Q: What are we starting from?
The target, molybdenum cofactor guanylyltransferase from Sphingomonas sp. EC-HK361: MPTSTTCSAFLPDMVPAPRVLGAIIAGGAARRFGSDKGAALFAGRALIDHAVATLAPLVDDVAIVGRKWVGLQSVPDRPGPGLGPMGGIAGSLGFARDMDYAGVLTMGCDTPVVPPALLKRLLAEDAAWCTDNPVIGFWPVRSAGEALAYAASDPKRSVRGWASSIGAVGIAWPGIANLNTPDDLARLEAR
The starting design, a 63-residue minibinder: METEEEKAKKKFEKIIEVMKKNGPGDVDEVQELTDEFFLLARKHYPMTNFYESIRGVVEELKK

Computed backbone of the complex, before any changes:
Amino acid sequence: MPTSTTCSAFLPDMVPAPRVLGAIIAGGAARRFGSDKGAALFAGRALIDHAVATLAPLVDDVAIVGRKWVGLQSVPDRPGPGLGPMGGIAGSLGFARDMDYAGVLTMGCDTPVVPPALLKRLLAEDAAWCTDNPVIGFWPVRSAGEALAYAASDPKRSVRGWASSIGAVGIAWPGIANLNTPDDLARLEAR
Amino acid sequence: METEEEKAKKKFEKIIEVMKKNGPGDVDEVQELTDEFFLLARKHYPMTNFYESIRGVVEELKK
Repeated sequence: MPTSTTCSAFLPDMVPAPRVLGAIIAGGAARRFGSDKGAALFAGRALIDHAVATLAPLVDDVAIVGRKWVGLQSVPDRPGPGLGPMGGIAGSLGFARDMDYAGVLTMGCDTPVVPPALLKRLLAEDAAWCTDNPVIGFWPVRSAGEALAYAASDPKRSVRGWASSIGAVGIAWPGIANLNTPDDLARLEAR
Repeated sequence: METEEEKAKKKFEKIIEVMKKNGPGDVDEVQELTDEFFLLARKHYPMTNFYESIRGVVEELKK
């Protein structure tokens, strides 16, 4: 029996807590908005700033996926760009595996108000997703290989199909506002 | 001998320097430095403080 393993003064302090990466899935989503959706202002702040403010209290680090944004670690979509949100999820999981995170909490930049209660509920599961907005989910890093294979080969690359394939818990959360057009932004700010 | 914290501070200062020279727009070099900063130093700088500082510089340079 190794005697060093019974020294409680070191063992509790030396065991790192599992770390969670927050990932803003931002590849390709801006095309229908007519300009740079992530930089569009809501209540005087960029949509990406809102996403950071939402994720940062709940995760250990935040990265942006599929684009660059000054101030954030940038992660590429995998296996490449143009594969929809699933490419971003796969890229974030690959990065998280490489950097020794335990899981990835994902969201898009087109939902300026995401309830923290939803995100906390997702984090309580091994794998979970919002059935009303599939890019919002929590994925274990051990699924990185499966995510990369799915993004590379599945004809639809749907996040719903991915979540089903790994048995992720579906959580319904209606009422999350999406910003698909500038008119959507004006309506949400008027509320 | 430089500590990890001193290396991180130098990298942060370099990011600010490059932003001031090149502007906040098309700044692939700033992104590369930012990625390196987080690999080196994320435990020394709370993510929120770093982010707000950098965004503050971006907004100032737009004026």
Where do they meet?

A: Mainly along the target loop from K68 to S74, which the binder's second and third helices flank. Binder M19, V30, I54 and V58 gather around target V70, and the site extends to target D49, V52, D61 and M99. Every structure and effect here is computed by structure prediction, not measured.

Q: Would D35E + I54V + R55M in the binder be predicted to mature affinity?

A: No, predicted affinity erodes. The longer E35 gives up hydrogen bonds to target Q73 and S74. In helix 3, V54 still meets target V70 and G71, but M55 loses arginine's hydrogen bond to the V70 backbone. The binder shifts, and the starting design stays.

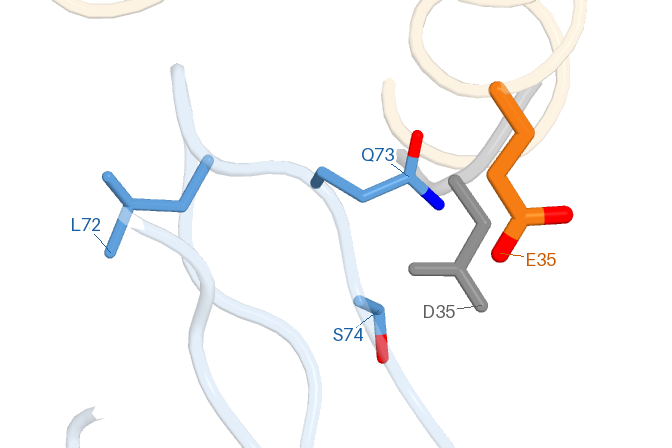
D35E beside target L72, Q73 and S74, with the old side chain gray, the new one orange and target residues blue. Dashes in these pictures mark polar contacts in a single prediction; the discussion ignores those that don't recur across predictions.

Q: Is the predicted effect of D35N + M47W positive, negative or null?

A: Positive, and both substitutions carry forward. In helix 2, N35 keeps the hydrogen bond to the target S74 backbone. In helix 3, methionine touched only target V62, whereas tryptophan spans V52, A56, D61 and V62 and hydrogen-bonds to the D60 backbone. Its broad ring and polar NH plausibly suit this partly nonpolar patch.

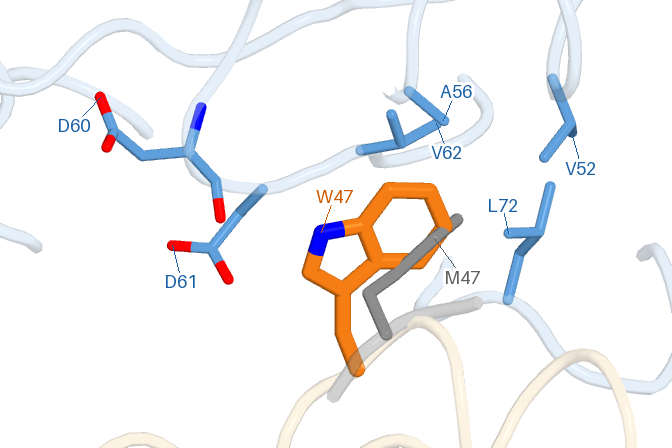
M47W among target V52, A56, D60, D61 and V62.

Q: Does D26L + F50Q retain less predicted affinity than the best design so far?

A: Yes, far less, with no reliable binding arrangement. Binder D26, in a loop, had formed a salt bridge with target R67, which leucine cannot do. Binder F50 had covered target G71, where the lack of a side chain lets a ring approach closely. Either loss could matter.

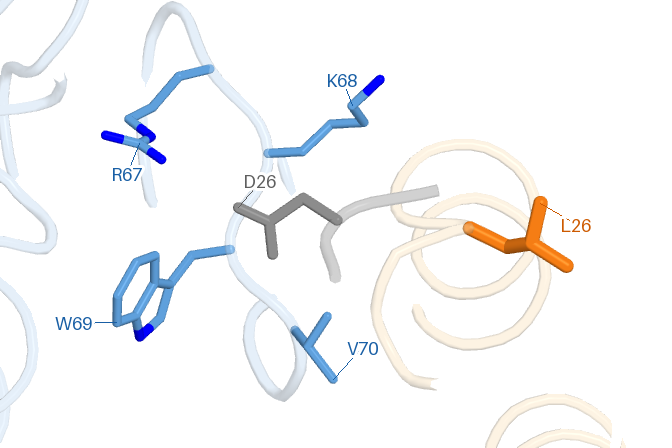
D26L overlaid on the earlier pose, beside target R67, K68, W69 and V70.

Q: Is weaker binding predicted for E4I + D26E?

A: No, better binding is predicted, and both are kept. Binder position 4 makes no lasting target contact either way. E26 loses the salt bridge to target R67 but lies along K68, W69 and V70. Its extra length may fit this loop better, though the substitutions are not separated.

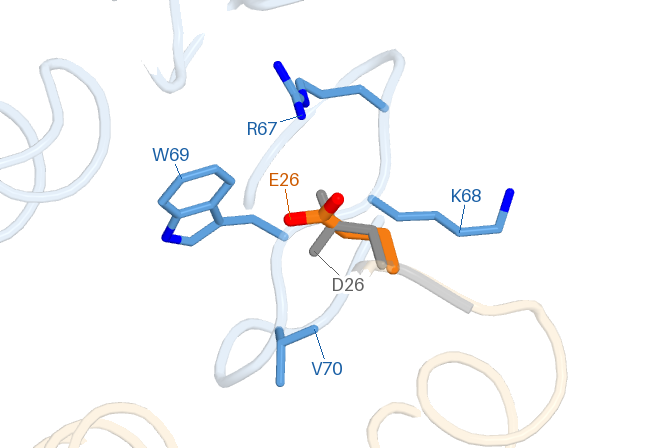
D26E beside target R67, K68, W69 and V70.

Q: Is R42Q + R55Y expected to mature affinity?

A: No, predicted affinity erodes sharply, and the mutant cannot be placed with confidence. Binder R42, in a loop, had hydrogen-bonded to the target M99 backbone. Binder R55 had paired with target D49, lain against W69 and bonded to the V70 backbone. Tyrosine cannot supply that positive charge.

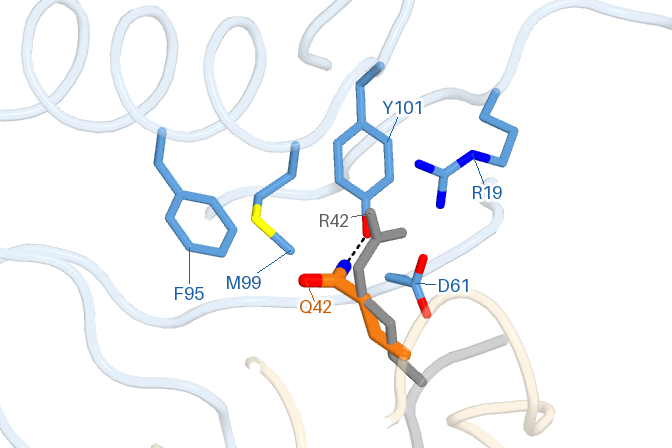
R42Q near target R19, D61, M99 and Y101.

Q: Is D28R + L39V positive, negative or null for predicted affinity?

A: Strongly negative. Both sit in helix 2. Arginine replaces a salt bridge to target K68 with a like charge that hardly reaches it, and the shorter valine loses leucine's contact with target M99. Charge mismatch and lost packing probably add up.

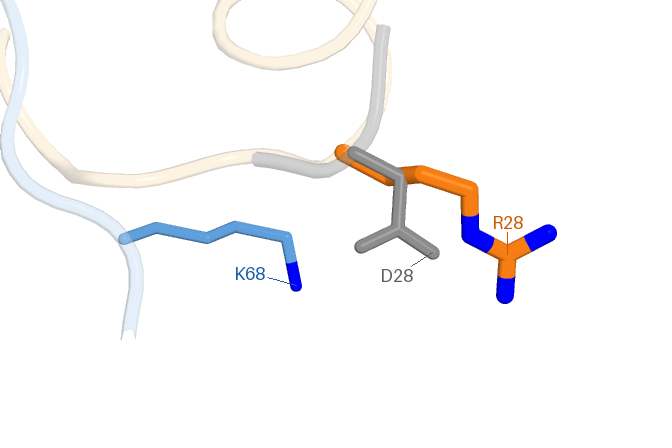
D28R beside target K68.

Q: Is F38K + R55L + V58I predicted to retain less affinity?

A: Yes, much less, and its placement is uncertain. Lysine replaces the helix 2 ring that rested on target Q73, leucine cannot pair with target D49, and isoleucine adds bulk beside target V70. The individual costs are unknown.

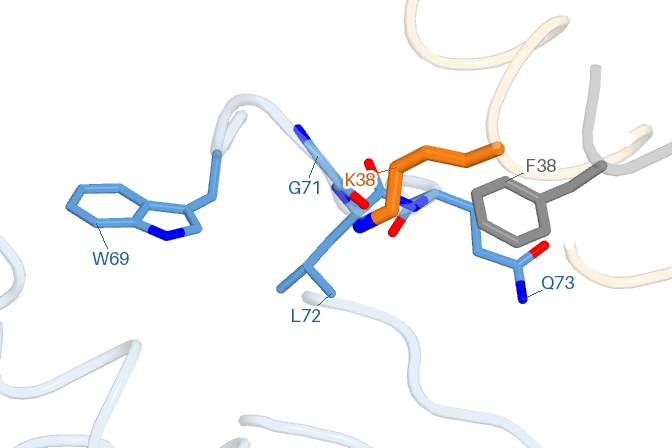
F38K overlaid on the earlier pose, near target W69, G71, L72 and Q73.

Q: Would Q31R + R42Q + R55L be expected to bind less well?

A: Yes, far weaker binding is predicted, without a dependable pose. Besides removing both arginines, this mutant replaces binder Q31, whose amide hydrogen-bonded to the backbone of target W69 and L72. Arginine is longer, cannot accept a hydrogen bond, and would bring positive charge near target K68.

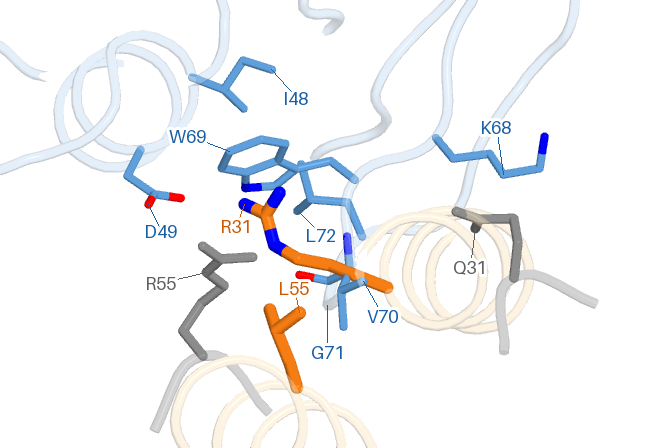
Q31R and R55L overlaid on the earlier pose, near target D49, K68, W69, V70 and L72.

Q: Would V30H + I54V count as affinity-maturing in the predictions?

A: No, predicted affinity erodes. In helix 2, H30 meets target V70 more fully than valine did, and V54 keeps its partners, but binder E26 comes away from the target loop. A polar ring and a smaller aliphatic residue may fit less well around V70.

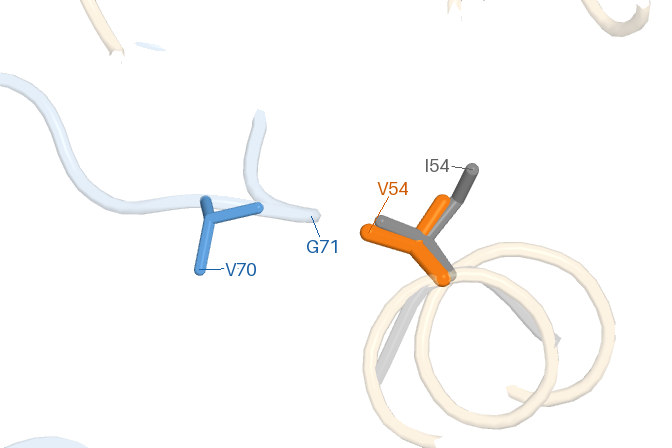
I54V beside target V70 and G71, with the old binder overlaid on the new pose.

Q: Is the computed effect of V30A + Q31F positive, negative or null?

A: Negative. Alanine, like valine, only grazes target V70. Phenylalanine lies against target K68, W69 and V70 but cannot make glutamine's backbone hydrogen bonds. Packing seems a poor trade where the loop offers polar groups.

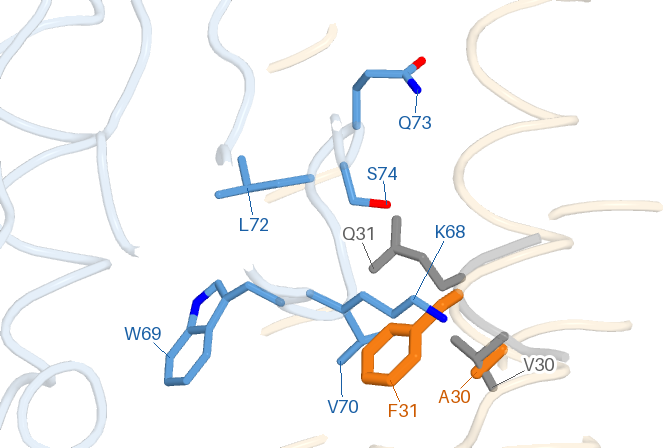
Q31F and V30A beside target K68, W69, V70, L72 and S74.

Q: Does M19A + D28P + W47M retain less predicted affinity?

A: Yes, far less, and the binder moves. Alanine in helix 1 no longer reaches target V70. Proline loses the salt bridge to target K68 and may distort helix 2. Of tryptophan's target partners, methionine keeps only D61.

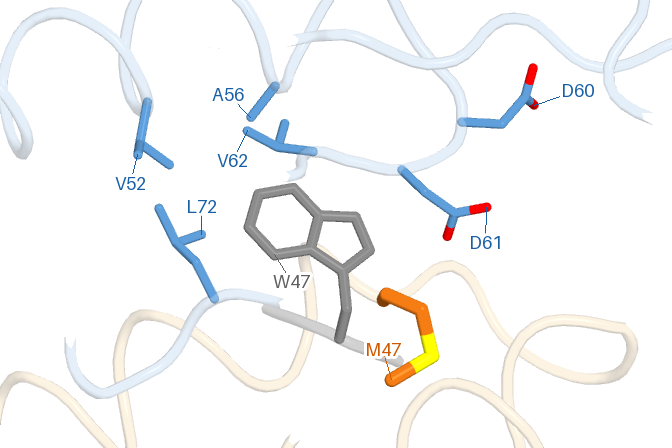
W47M among target V52, A56, D60, D61 and V62.

Q: Is weaker binding expected from T34V + R42A + R55I?

A: Yes, much weaker binding is predicted, and no trustworthy pose emerges. Binder T34, in helix 2, had only brushed target G71 to Q73. Alanine and isoleucine cannot reproduce the arginines' side-chain bonds to target M99, D49 and V70, which seems the likelier cost.

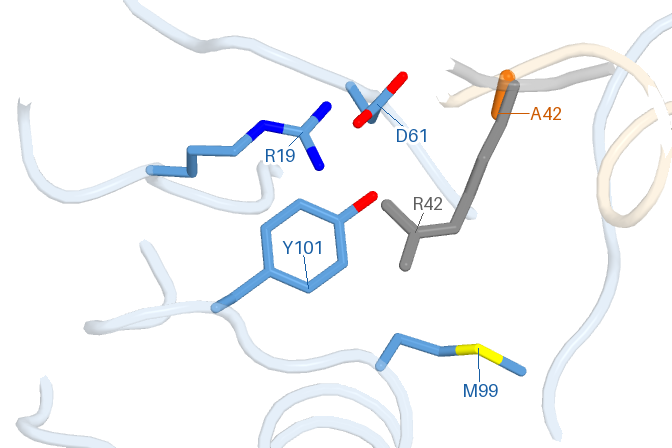
R42A overlaid on the earlier pose, near target R19, D61, M99 and Y101.

Q: Is D28E + T48L predicted to mature affinity?

A: No, predicted affinity erodes. Glutamate preserves the salt bridge to target K68, and leucine in helix 3 gains contact with target A56. Binder K43 comes near the like-charged target R19, but the contacts offer no clear explanation.

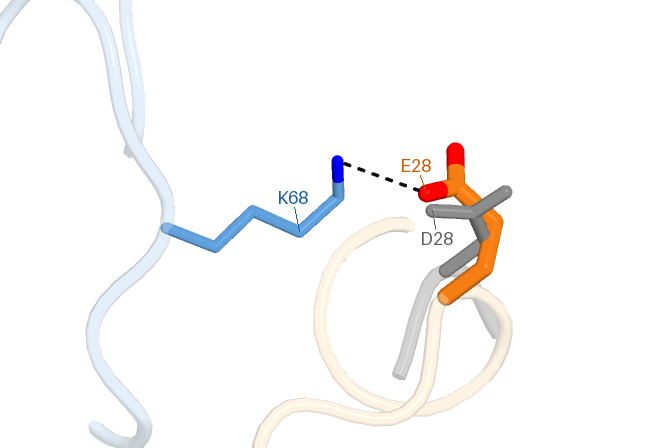
D28E beside target K68.

Q: Is V27S + H44T + T48K positive, negative or null for predicted affinity?

A: Positive, so this becomes the best design so far. In the binder's loops, S27 scarcely meets target K68 and T44 has no stable contact, much as before. K48 now rests on target A56, but leucine did too in a mutant that fared worse, so that contact alone does not explain the gain.

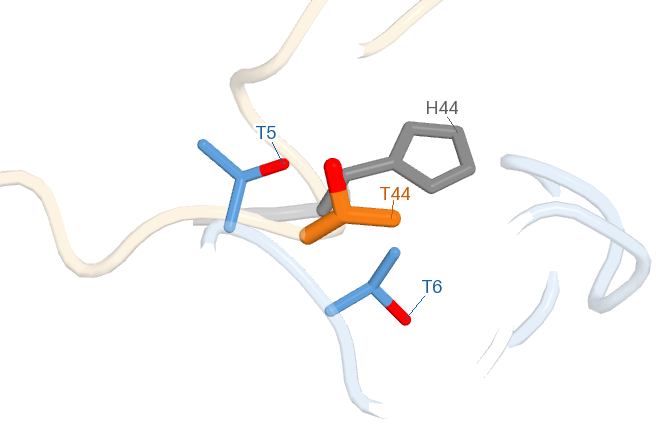
H44T with target T5 and T6, the old binder overlaid on the new pose.

Q: Is E26N + W47M predicted to retain less affinity?

A: Yes, less. Asparagine keeps target V70 but loses K68 and W69. Methionine meets target D61 and L72, giving up V52, A56, V62 and the D60 hydrogen bond. The binder shifts, as it did with the earlier W47M mutant, suggesting that tryptophan helps seat it.

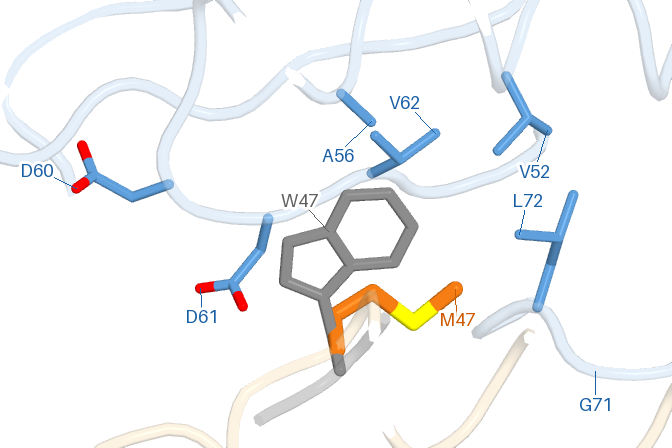
W47M among target V52, A56, D60, D61, V62 and L72.

Q: Would K11L + T34V + G56A be predicted to bind less well?

A: Yes, far weaker binding is expected. Binder positions 11 and 56 make no lasting target contact before or after. V34 presses against target G71 and L72, the pose changes, and binder M19 leaves target V70. The size of the drop is not explained by these contacts.

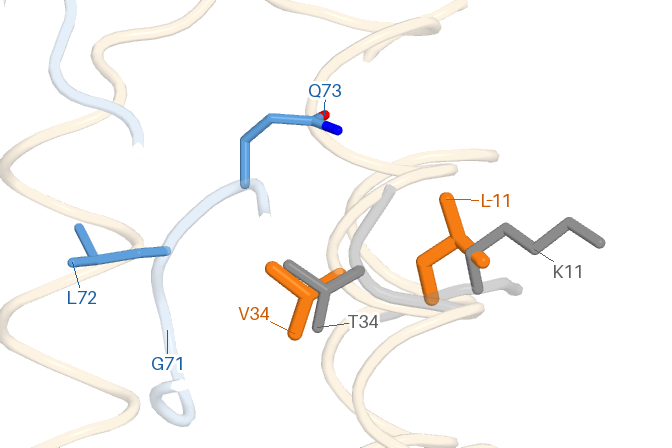
T34V and K11L, with target G71, L72 and Q73.

Q: Would T34V + L39Q be expected to mature affinity?

A: No, predicted affinity erodes. V34 again meets target G71 and L72, while Q39 keeps target M99 and adds a hydrogen bond to Q73. The binder shifts, however, and its D28 packs less against target K68. The new contacts may come at the expense of overall fit.

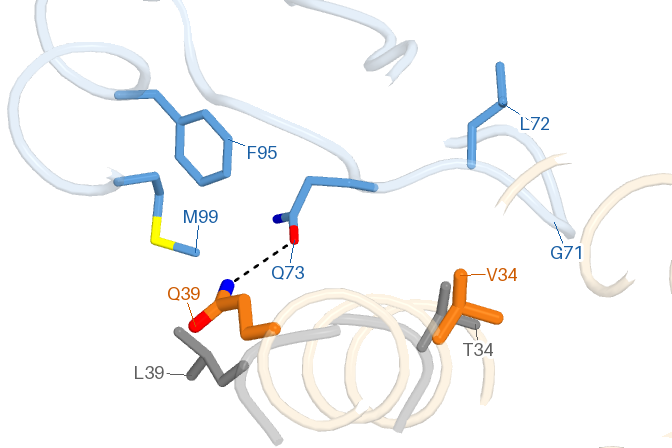
T34V and L39Q near target G71, L72, Q73 and M99.

Q: Is the predicted effect of T34V + S53E positive, negative or null?

A: Negative. Position 53, in helix 3, has no steady partner on the target either way. V34 contacts target G71 and L72, and binder D28 again loses packing against target K68. Every mutant with T34V fares worse, hinting that threonine suits this spot, although valine never appears alone.

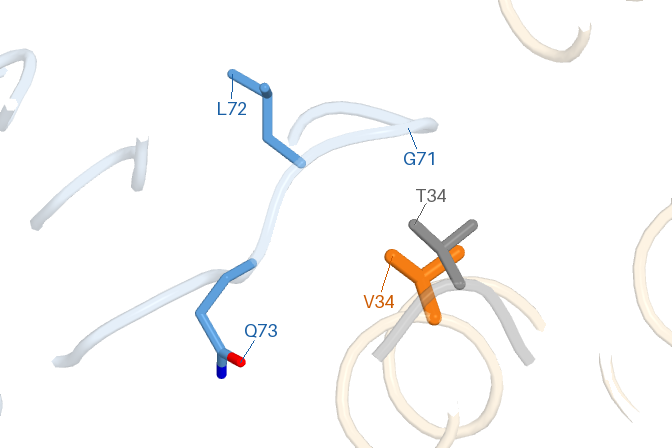
T34V beside target G71, L72 and Q73.

Q: Which design comes out best overall?

A: The one carrying E4I + D26E + V27S + D35N + H44T + M47W + T48K. It is predicted to bind far better than the start, with a confidently modelled interface.
Its sequence: METIEEKAKKKFEKIIEVMKKNGPGESDEVQELTNEFFLLARKTYPWKNFYESIRGVVEELKK

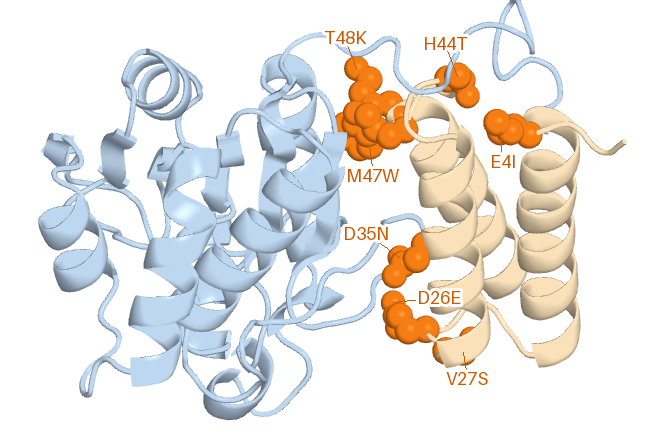
The final complex, with the target pale blue, the binder pale orange and side chains that differ from the start as orange spheres.

Q: What does this target want from a binder?

A: The predictions favor a nonpolar cradle for target V70 and G71, built from binder M19, V30, F50, I54 and V58. They also favor large aromatics along helix 3: binder W47 across target V52, A56 and V62, and binder Y51 against target V52 and L72, with a hydrogen bond to D49.

Polar groups complete the modelled fit. Binder amides Q31 and N35 bond to the target loop's backbone, and acidic E26 and D28 sit by target K68. Binder R55 pairs with target D49 and bonds to the V70 backbone. Binder L39 and R42 cover target M99, though R42 is only ever replaced together with R55, so its own importance is unclear.

Since substitutions always come in groups, these preferences are inferences. The predictions argue against replacing binder R55, Q31 or W47, removing the negative charge at 26 or 28, shortening I54, or putting valine at 34. They favor preserving matched charges and backbone hydrogen bonds over simply adding nonpolar contact.